# Shaping a nanobody against peptidyl-prolyl cis-trans isomerase C

The surface this nanobody covers on peptidyl-prolyl cis-trans isomerase C is assembled from helices, strands and loops, and mixes nonpolar side chains with polar and charged ones. All structures and binding outcomes here are computed rather than measured, so they may be mistaken.

Target sequence: MARATARHILVASEDKCNELKSAIEGGADFAQLAKDNSTCPSGRSGGDLGSFGPGQMVKEFDTVVFSAPVGVVQGPVKTQFGYHLLEVTSRQD

Starting nanobody: QWQLVESGGGLVQAGGSLRLSCTASGFTLSSYVTAWYRQTAGNEREWVAFIDSDGGTHYAKSVKGRFTISRDNAKNTVYLQMNSLKPEDTAVYYCATALDNDLAFAEAHWGQGTPVTVSS

This is the structural model for those sequences.
Amino acid sequence: MARATARHILVASEDKCNELKSAIEGGADFAQLAKDNSTCPSGRSGGDLGSFGPGQMVKEFDTVVFSAPVGVVQGPVKTQFGYHLLEVTSRQD
Amino acid sequence: QWQLVESGGGLVQAGGSLRLSCTASGFTLSSYVTAWYRQTAGNEREWVAFIDSDGGTHYAKSVKGRFTISRDNAKNTVYLQMNSLKPEDTAVYYCATALDNDLAFAEAHWGQGTPVTVSS
């Protein structure tokens, strides 16, 4: 039913996550920062998570993905793996 | 039913080596990303390394050049070869796997941990 696409960057510390968020808000390229910094495999693809429905992401992501404005970086989002920046790239209800 | 079990931890002198194992049952590790994390008392878990379904590897700066992550598909096991160990490598080591090829997905599994102590 609902579907979304998103990208994310995972880093180990909140301070680093906030640093990257500020850089993106100041015009830095999200995909390049993901390639340079993310500790997830998706970092090699600019943080791209592909297409997914509700409940496929960790619970901390789920509310953000299906409520946040498309194209606006969100975070830090804390999960069991560290701190994420997250941007919804498309959403279909 | 789906389980990860770490083994291979123990006491080792600084400069020594250990190989940790993370064996899966109930699912095939090679279809997913597998990561090692470590945790010292009073601290959050620290990422160490991952291996993805394509066999690509990445390492934390603090361990790069000393640790090697690998996978043996026939044994459904991921290894962390830890060389040139330092006292600051002392931690409980955990493996984790996500059921899709990224740690952002909800179906992640964690092991119980294997303790490593590096004495000076």
């Amino acid at each position: 039913m609902a579907r979304a696409t998103a990208r994310h960057i995972l880093v180990a510390s909140e301070d680093k996550c906030n640093e990257l968020k500020s850089a993106i808000e100041g015009g830095a390229d999200f995909a390049q920062l993901a390639k340079d910094n993310s500790t997830c495999p998706s970092g090699r693809s600019g943080g791209d998570l592909g297409s997914f429905g509700p409940g496929q992401m960790v619970k901390e992501f789920d509310t953000v993905v299906f409520s946040a404005p498309v194209g606006v970086v969100q975070g830090p989002v804390k999960t069991q793996f560290g701190y994420h920046l997250l941007e919804v790239t498309s959403r279909q209800d | 039913q789906w389980q990860l079990v770490e083994s291979g931890g123990g006491l080792v002198q600084a400069g020594g080596s250990l190989r940790l194992s993370c064996t899966a049952s109930g699912f095939t590790l090679s279809s997913y990303v597998t990561a090692w994390y470590r945790q010292t008392a009073g601290n959050e878990r620290e990422w160490v390394a991952f291996i993805d379904s394509d066999g690509g590897t990445h390492y934390a700066k603090s361990v790069k050049g000393r640790f090697t992550i690998s996978r043996d598909n026939a044994k459904n096991t991921v290894y962390l070869q830890m060389n040139s160990l330092k006292p600051e490598d002392t931690a409980v080591y955990y493996c984790a796997t996500a059921l899709d090829n990224d740690l952002a997905f909800a179906e992640a599994h964690w092991g119980q941990g294997t303790p490593v102590t590096v004495s000076s």

Numbering runs sequentially along each chain, without an antibody scheme. Each step makes substitutions in the working design, the best nanobody so far, and is compared with it.

## The binder's CDR2 and CDR3 loops

Step 1 changes N to T at position 101 and L to F at position 103, both in CDR3. The starting design has no reliable placement on the target, so its contacts are unknown. Do these substitutions damage binding?

Prediction: They don't; binding is about the same. The variant cannot be placed reliably either, leaving no contacts to interpret. The start remains the working design.

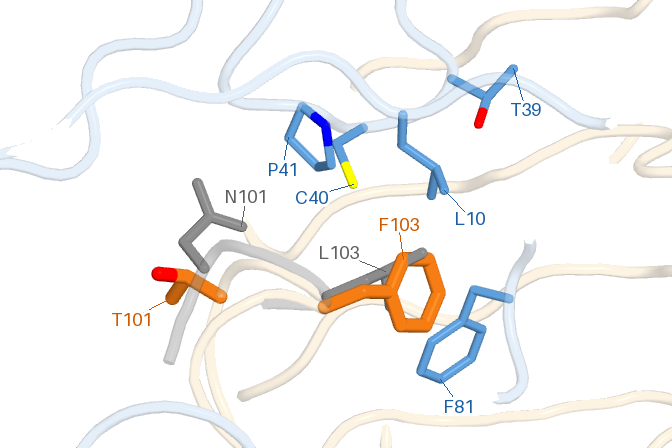
The substitutions at binder positions 101 and 103, with old side chains in gray, new ones in orange, and target L10, C40, P41 and F81 in blue. Dashes in these pictures mark polar contacts in a single prediction; the discussion ignores those that don't recur across predictions.

Step 2 changes G to Y at position 56 and H to K at position 58, two CDR2 sites whose contacts are likewise unknown. True or false: this variant and the working design bind about equally?

Prediction: False; the variant binds better and becomes the working design. Y56 rests against target R44, and K58 hydrogen-bonds to the backbone of target S38. Either contact could help settle the loop, and their contributions cannot be separated here.

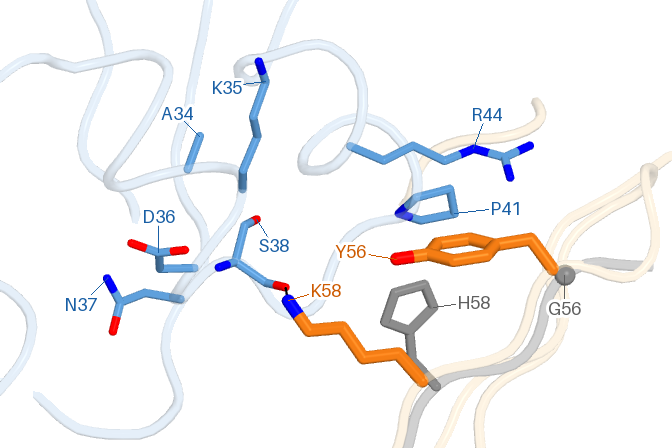
G to Y at position 56 and H to K at position 58, with target S38, P41 and R44.

Step 3 changes K to H at position 58 and, in CDR3, A to H at position 106. K58 bonds to the backbone of target S38, while A106 shares a backbone hydrogen bond with target Q56. What is the net effect on binding?

Prediction: A net loss, so neither is kept. Both bonds disappear: H58 only grazes target S38, and H106 only grazes target Q56, V58 and F81. Histidine may lack the reach at one site or crowd the backbone pairing at the other.

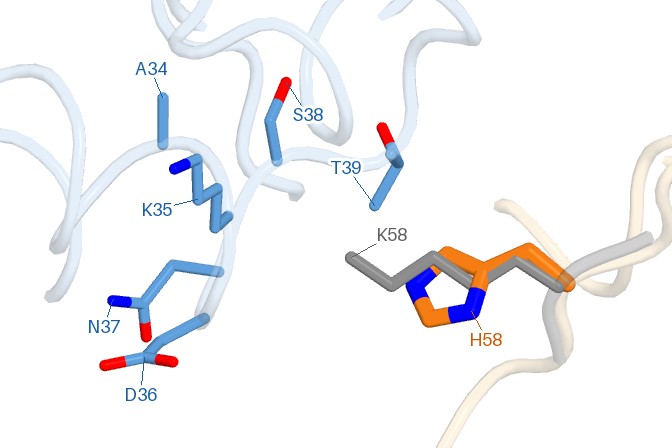
K to H at position 58, with the target stretch from A34 to T39.

Step 4 changes Y to F at position 56, removing the hydroxyl from the ring that lies against target R44. Does this push affinity up or down?

Prediction: Neither direction, it seems. F56 lies against the same arginine, which suggests that the hydroxyl adds little. The working design keeps Y56.

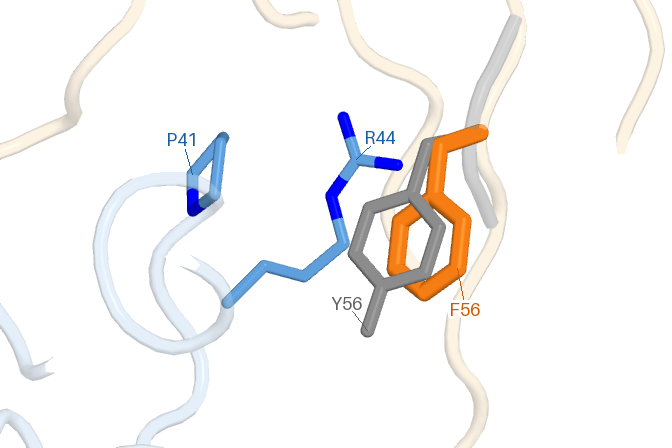
Y to F at position 56, beside target P41 and R44.

Step 5 changes Y to G at position 56 and L to V at position 103. Y56 contacts target R44, and L103 sits against target L10, C40 and F81. How should this variant rank against the working design?

Prediction: Below it, and the pair is dropped. G56 hardly reaches target R44, and V103 retains only target F81. Binder D102 gains contact with target L49 but loses its bond to the backbone of target S42. Reduced packing at either substituted site probably explains the decline.

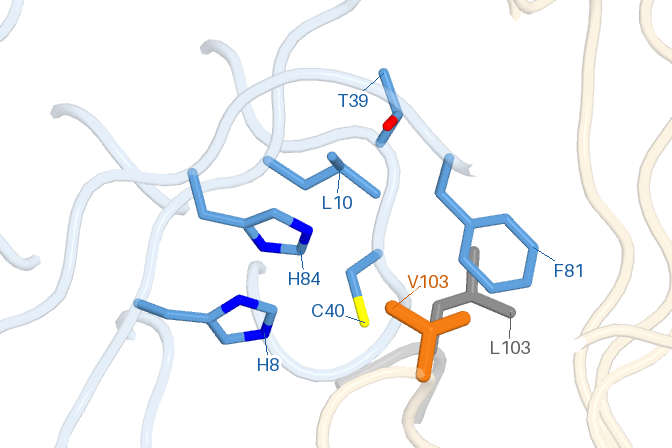
L to V at position 103, with target L10, C40 and F81.

## Around the target's S38 to R44 stretch

Step 6 changes F to V at position 50 in CDR2 and D to Y at position 102 in CDR3. F50 covers target T39, C40 and P41, while D102 touches target C40 and hydrogen-bonds to target H8 and S42. Does the pair harm binding?

Prediction: It doesn't; binding is stable, and the working design stands. V50 keeps only target P41, which binder Y56 now also touches. Y102 bonds through its backbone to target H8 and leans on target L49. The new packing may offset the lost contacts.

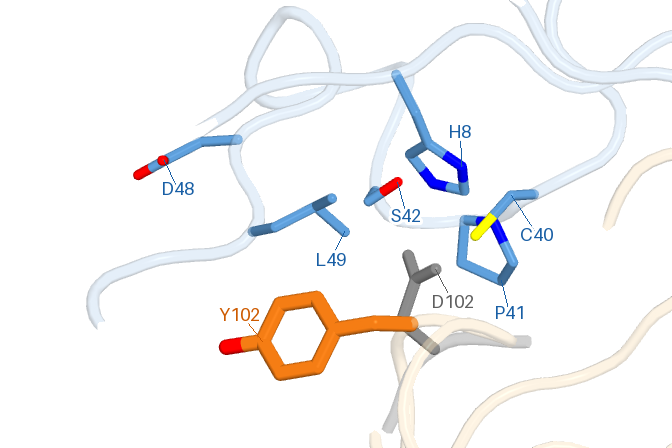
D to Y at position 102, with target H8, C40, S42 and L49.

Step 7 changes Y to N at position 56, replacing the ring against target R44 with a small amide. The claim is that both designs bind about equally. True or false?

Prediction: True, about equally, so Y56 stays. N56 still contacts target R44, although binder D54 loses its salt bridge to that residue. Apparently position 56 can do its job without an aromatic ring.

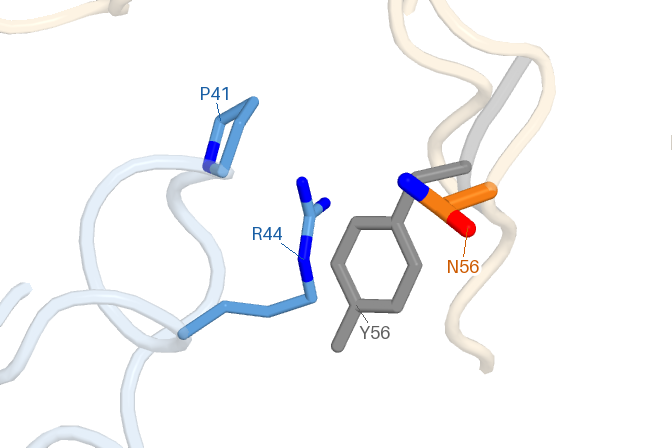
Y to N at position 56, near target P41 and R44.

Step 8 changes K to R at position 58, where lysine donates a hydrogen bond to the backbone of target S38. What does this do to binding overall?

Prediction: No net effect, and K58 stays. R58 bonds to the backbones of target K35, D36 and S38, while binder L103 loses touch with target L10. Extra hydrogen bonds may bring little here because they replace bonds to water.

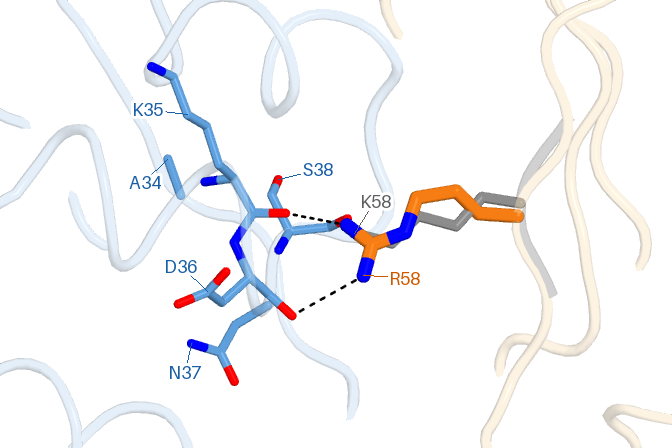
K to R at position 58, with target K35, D36 and S38.

Step 9 changes F to S at position 50 and D to S at position 102. The old ring covers target T39, C40 and P41, and the aspartate bonds to target H8 and S42. Would you expect affinity to go up or down?

Prediction: Far down, and both are discarded. The nanobody no longer has a dependable position on the target. Unlike the valine and tyrosine of step 6, two serines probably offer too little surface to replace what is removed.

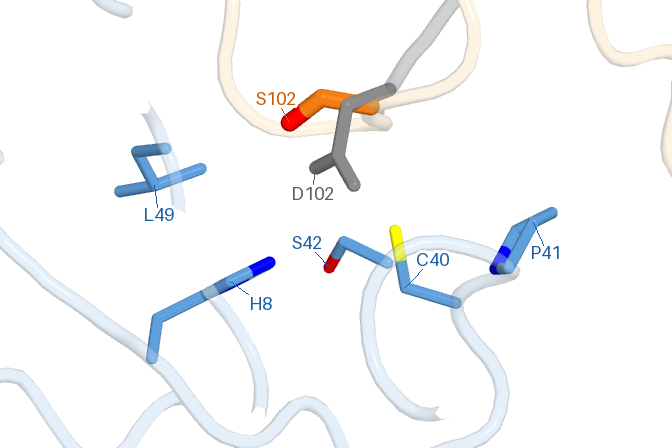
D to S at position 102, with target H8, C40 and S42.

Step 10 changes only F to L at position 50, over target T39, C40 and P41. Where does this variant rank in binding?

Prediction: Below the working design, which keeps F50. L50 touches the same target residues, so the contacts do not explain the loss. Fit may matter, though valine's tolerance alongside Y102 suggests that a ring is not always required.

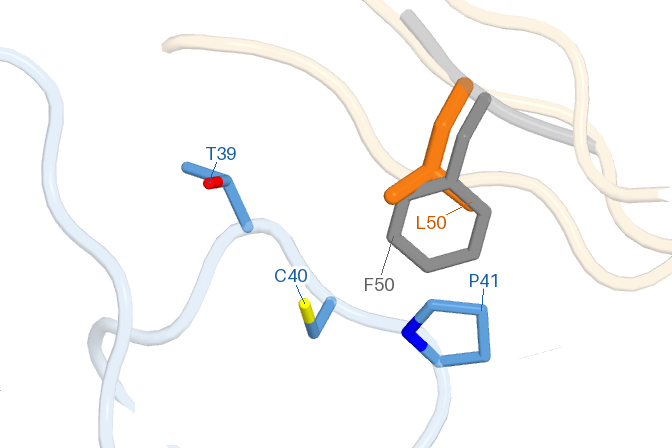
F to L at position 50, with target T39, C40 and P41.

## CDR3 and the target's nonpolar surface

Step 11 changes L to F at position 103, where leucine nestles against target L10, C40 and F81. Does this damage binding?

Prediction: It doesn't; binding improves, and F103 joins the working design. It contacts target C40 and F81, and its broad aromatic face probably suits this nonpolar patch. The same substitution shows no benefit in step 1, where it comes with T101 and the starting CDR2, so context appears to matter.

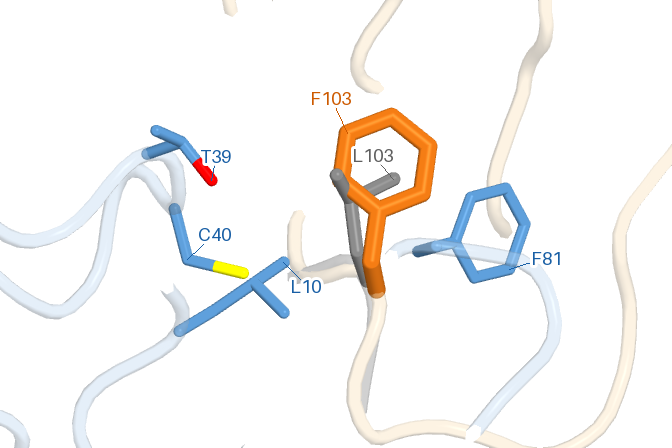
L to F at position 103, with target L10, C40 and F81.

Step 12 changes K to I at position 58 and F to Q at position 103. K58 bonds to the backbone of target S38, and F103 meets target C40 and F81. Is it true or false that binding stays about equal?

Prediction: False; the variant binds far worse and is set aside. No trustworthy arrangement of the complex emerges. A polar amide on the nonpolar patch is a plausible cause, but isoleucine may share the blame.

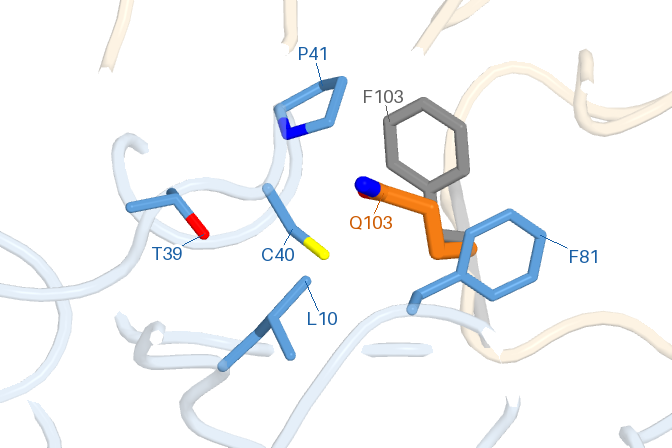
F to Q at position 103, with target L10, C40, P41 and F81.

Step 13 changes F to L at position 105 and A to G at position 106, both in CDR3. F105 rests on target L49 and M57, and A106 pairs backbones with target Q56. What is the net effect on binding?

Prediction: A net loss, so the working design is unchanged. L105 and G106 preserve those contacts, leaving the cause unclear. Glycine may loosen the loop, or leucine may fit less well.

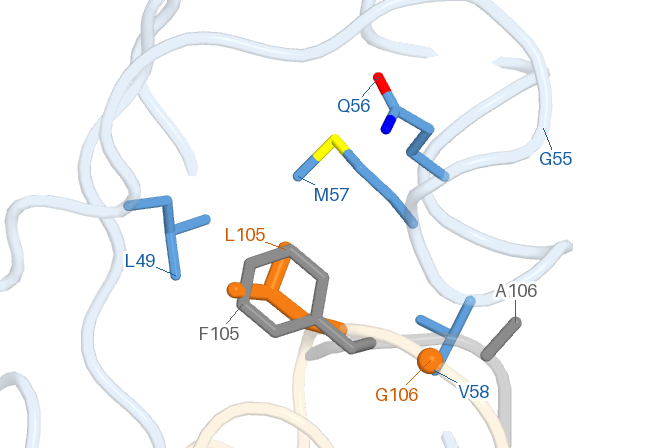
F to L at position 105 and A to G at position 106, with target L49, Q56 and M57.

Step 14 changes F to S at position 103, the residue lying against target C40 and F81. Which way does affinity move, if at all?

Prediction: Down, and F103 stays. S103 touches only target F81. Binder A104 loses contact with target H8, binder A106 its bond to target Q56, and binder W110 its contact with target F81, although binder A108 now meets target Q80. The ring seems to help position its neighbors as well as supplying its own packing.

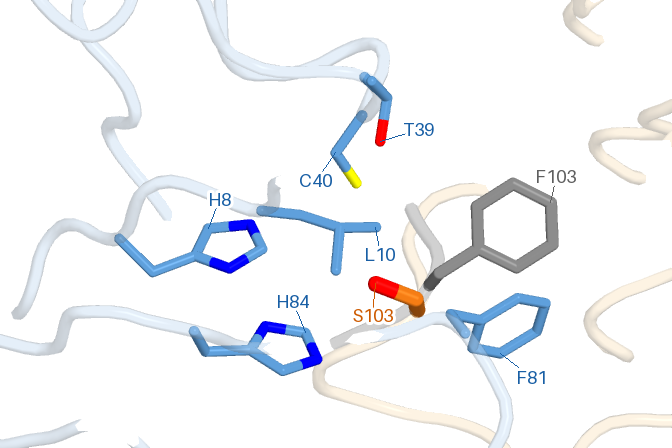
F to S at position 103, with target H8, L10, C40 and F81.

## Side chains facing target R44, S38 and M57

Step 15 changes D to F at position 52 in CDR2. The aspartate touches target P41 and forms a salt bridge with target R44. How should the variant rank against the working design?

Prediction: Far below it, so D52 stays. F52 still touches target P41 but cannot form the salt bridge. Binder framework residues Y37 and E44 lose their hydrogen bonds to target F81 and Y83, respectively, and binder A104 leaves target H8. Losing the charge while adding bulk may shift the whole nanobody.

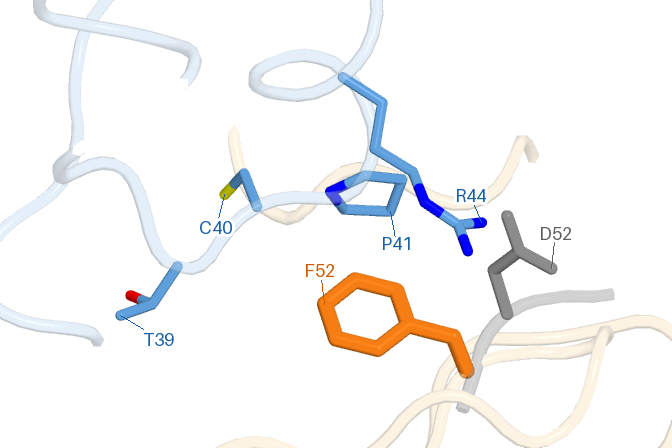
D to F at position 52, with target P41 and R44.

Step 16 changes K to L at position 58 and F to K at position 105. K58 bonds to the backbone of target S38, and F105 lies on target L49 and M57. Do these substitutions hurt binding?

Prediction: They don't; binding improves, and both are kept. L58 only brushes target S38, K105 retains target M57, and binder D102 loses its bond to the backbone of target S42. These contacts do not explain the gain, and neither substitution can be credited alone. Lysine may lay its hydrocarbon stem on the methionine while keeping its charge in water.

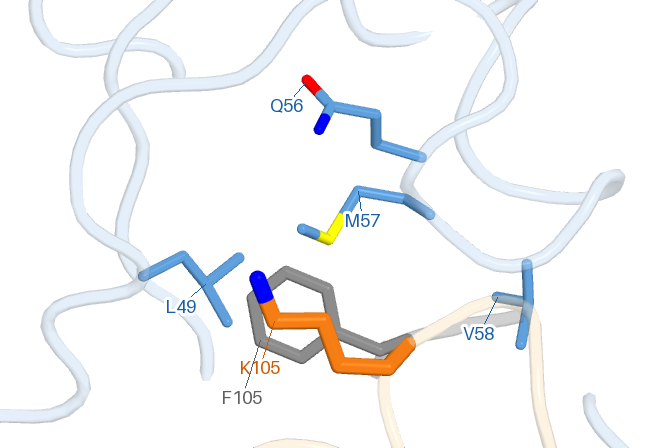
F to K at position 105, with target L49, Q56, M57 and V58.

## The whole interface

The step 16 variant is the best overall and is predicted to bind far better than the start. It carries G to Y at position 56, H to L at position 58, L to F at position 103 and F to K at position 105. Its modelled interface is only moderately certain.

Final nanobody: QWQLVESGGGLVQAGGSLRLSCTASGFTLSSYVTAWYRQTAGNEREWVAFIDSDGYTLYAKSVKGRFTISRDNAKNTVYLQMNSLKPEDTAVYYCATALDNDFAKAEAHWGQGTPVTVSS

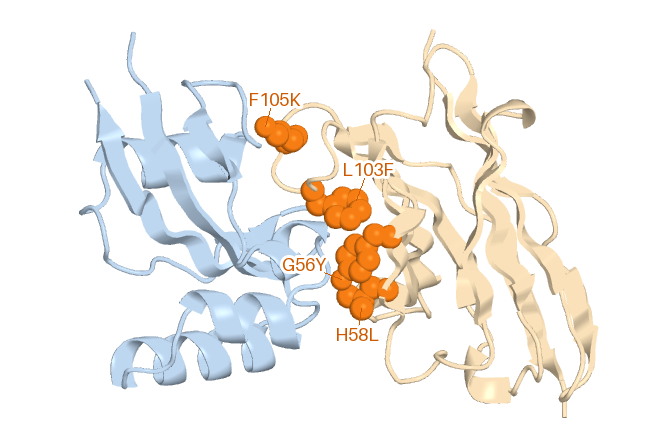
The final complex, with the target in pale blue, the binder in pale orange, and side chains that differ from the start as orange spheres.

What does this target want from a binder? The predictions favor an aromatic ring at position 103 against target C40 and F81, an aspartate at 52 paired with target R44, and phenylalanine over leucine at 50, covering target T39 to P41. In the final model, binder D102 bonds to target H8, and binder A104 and A106 pair backbones with target V58 and Q56. Framework residues Y37, E44 and W110 hold the target's Q80 to Y83 region.

There is more freedom at position 56, where tyrosine, phenylalanine and asparagine perform alike, while leucine at 58 and lysine at 105 are favored as a pair. The predictions argue against serine at 103, a bulky nonpolar ring at 52, and serines at both 50 and 102. Alanine is the cautious choice at 106, since both variants that replace it fare worse, though each also carries another substitution.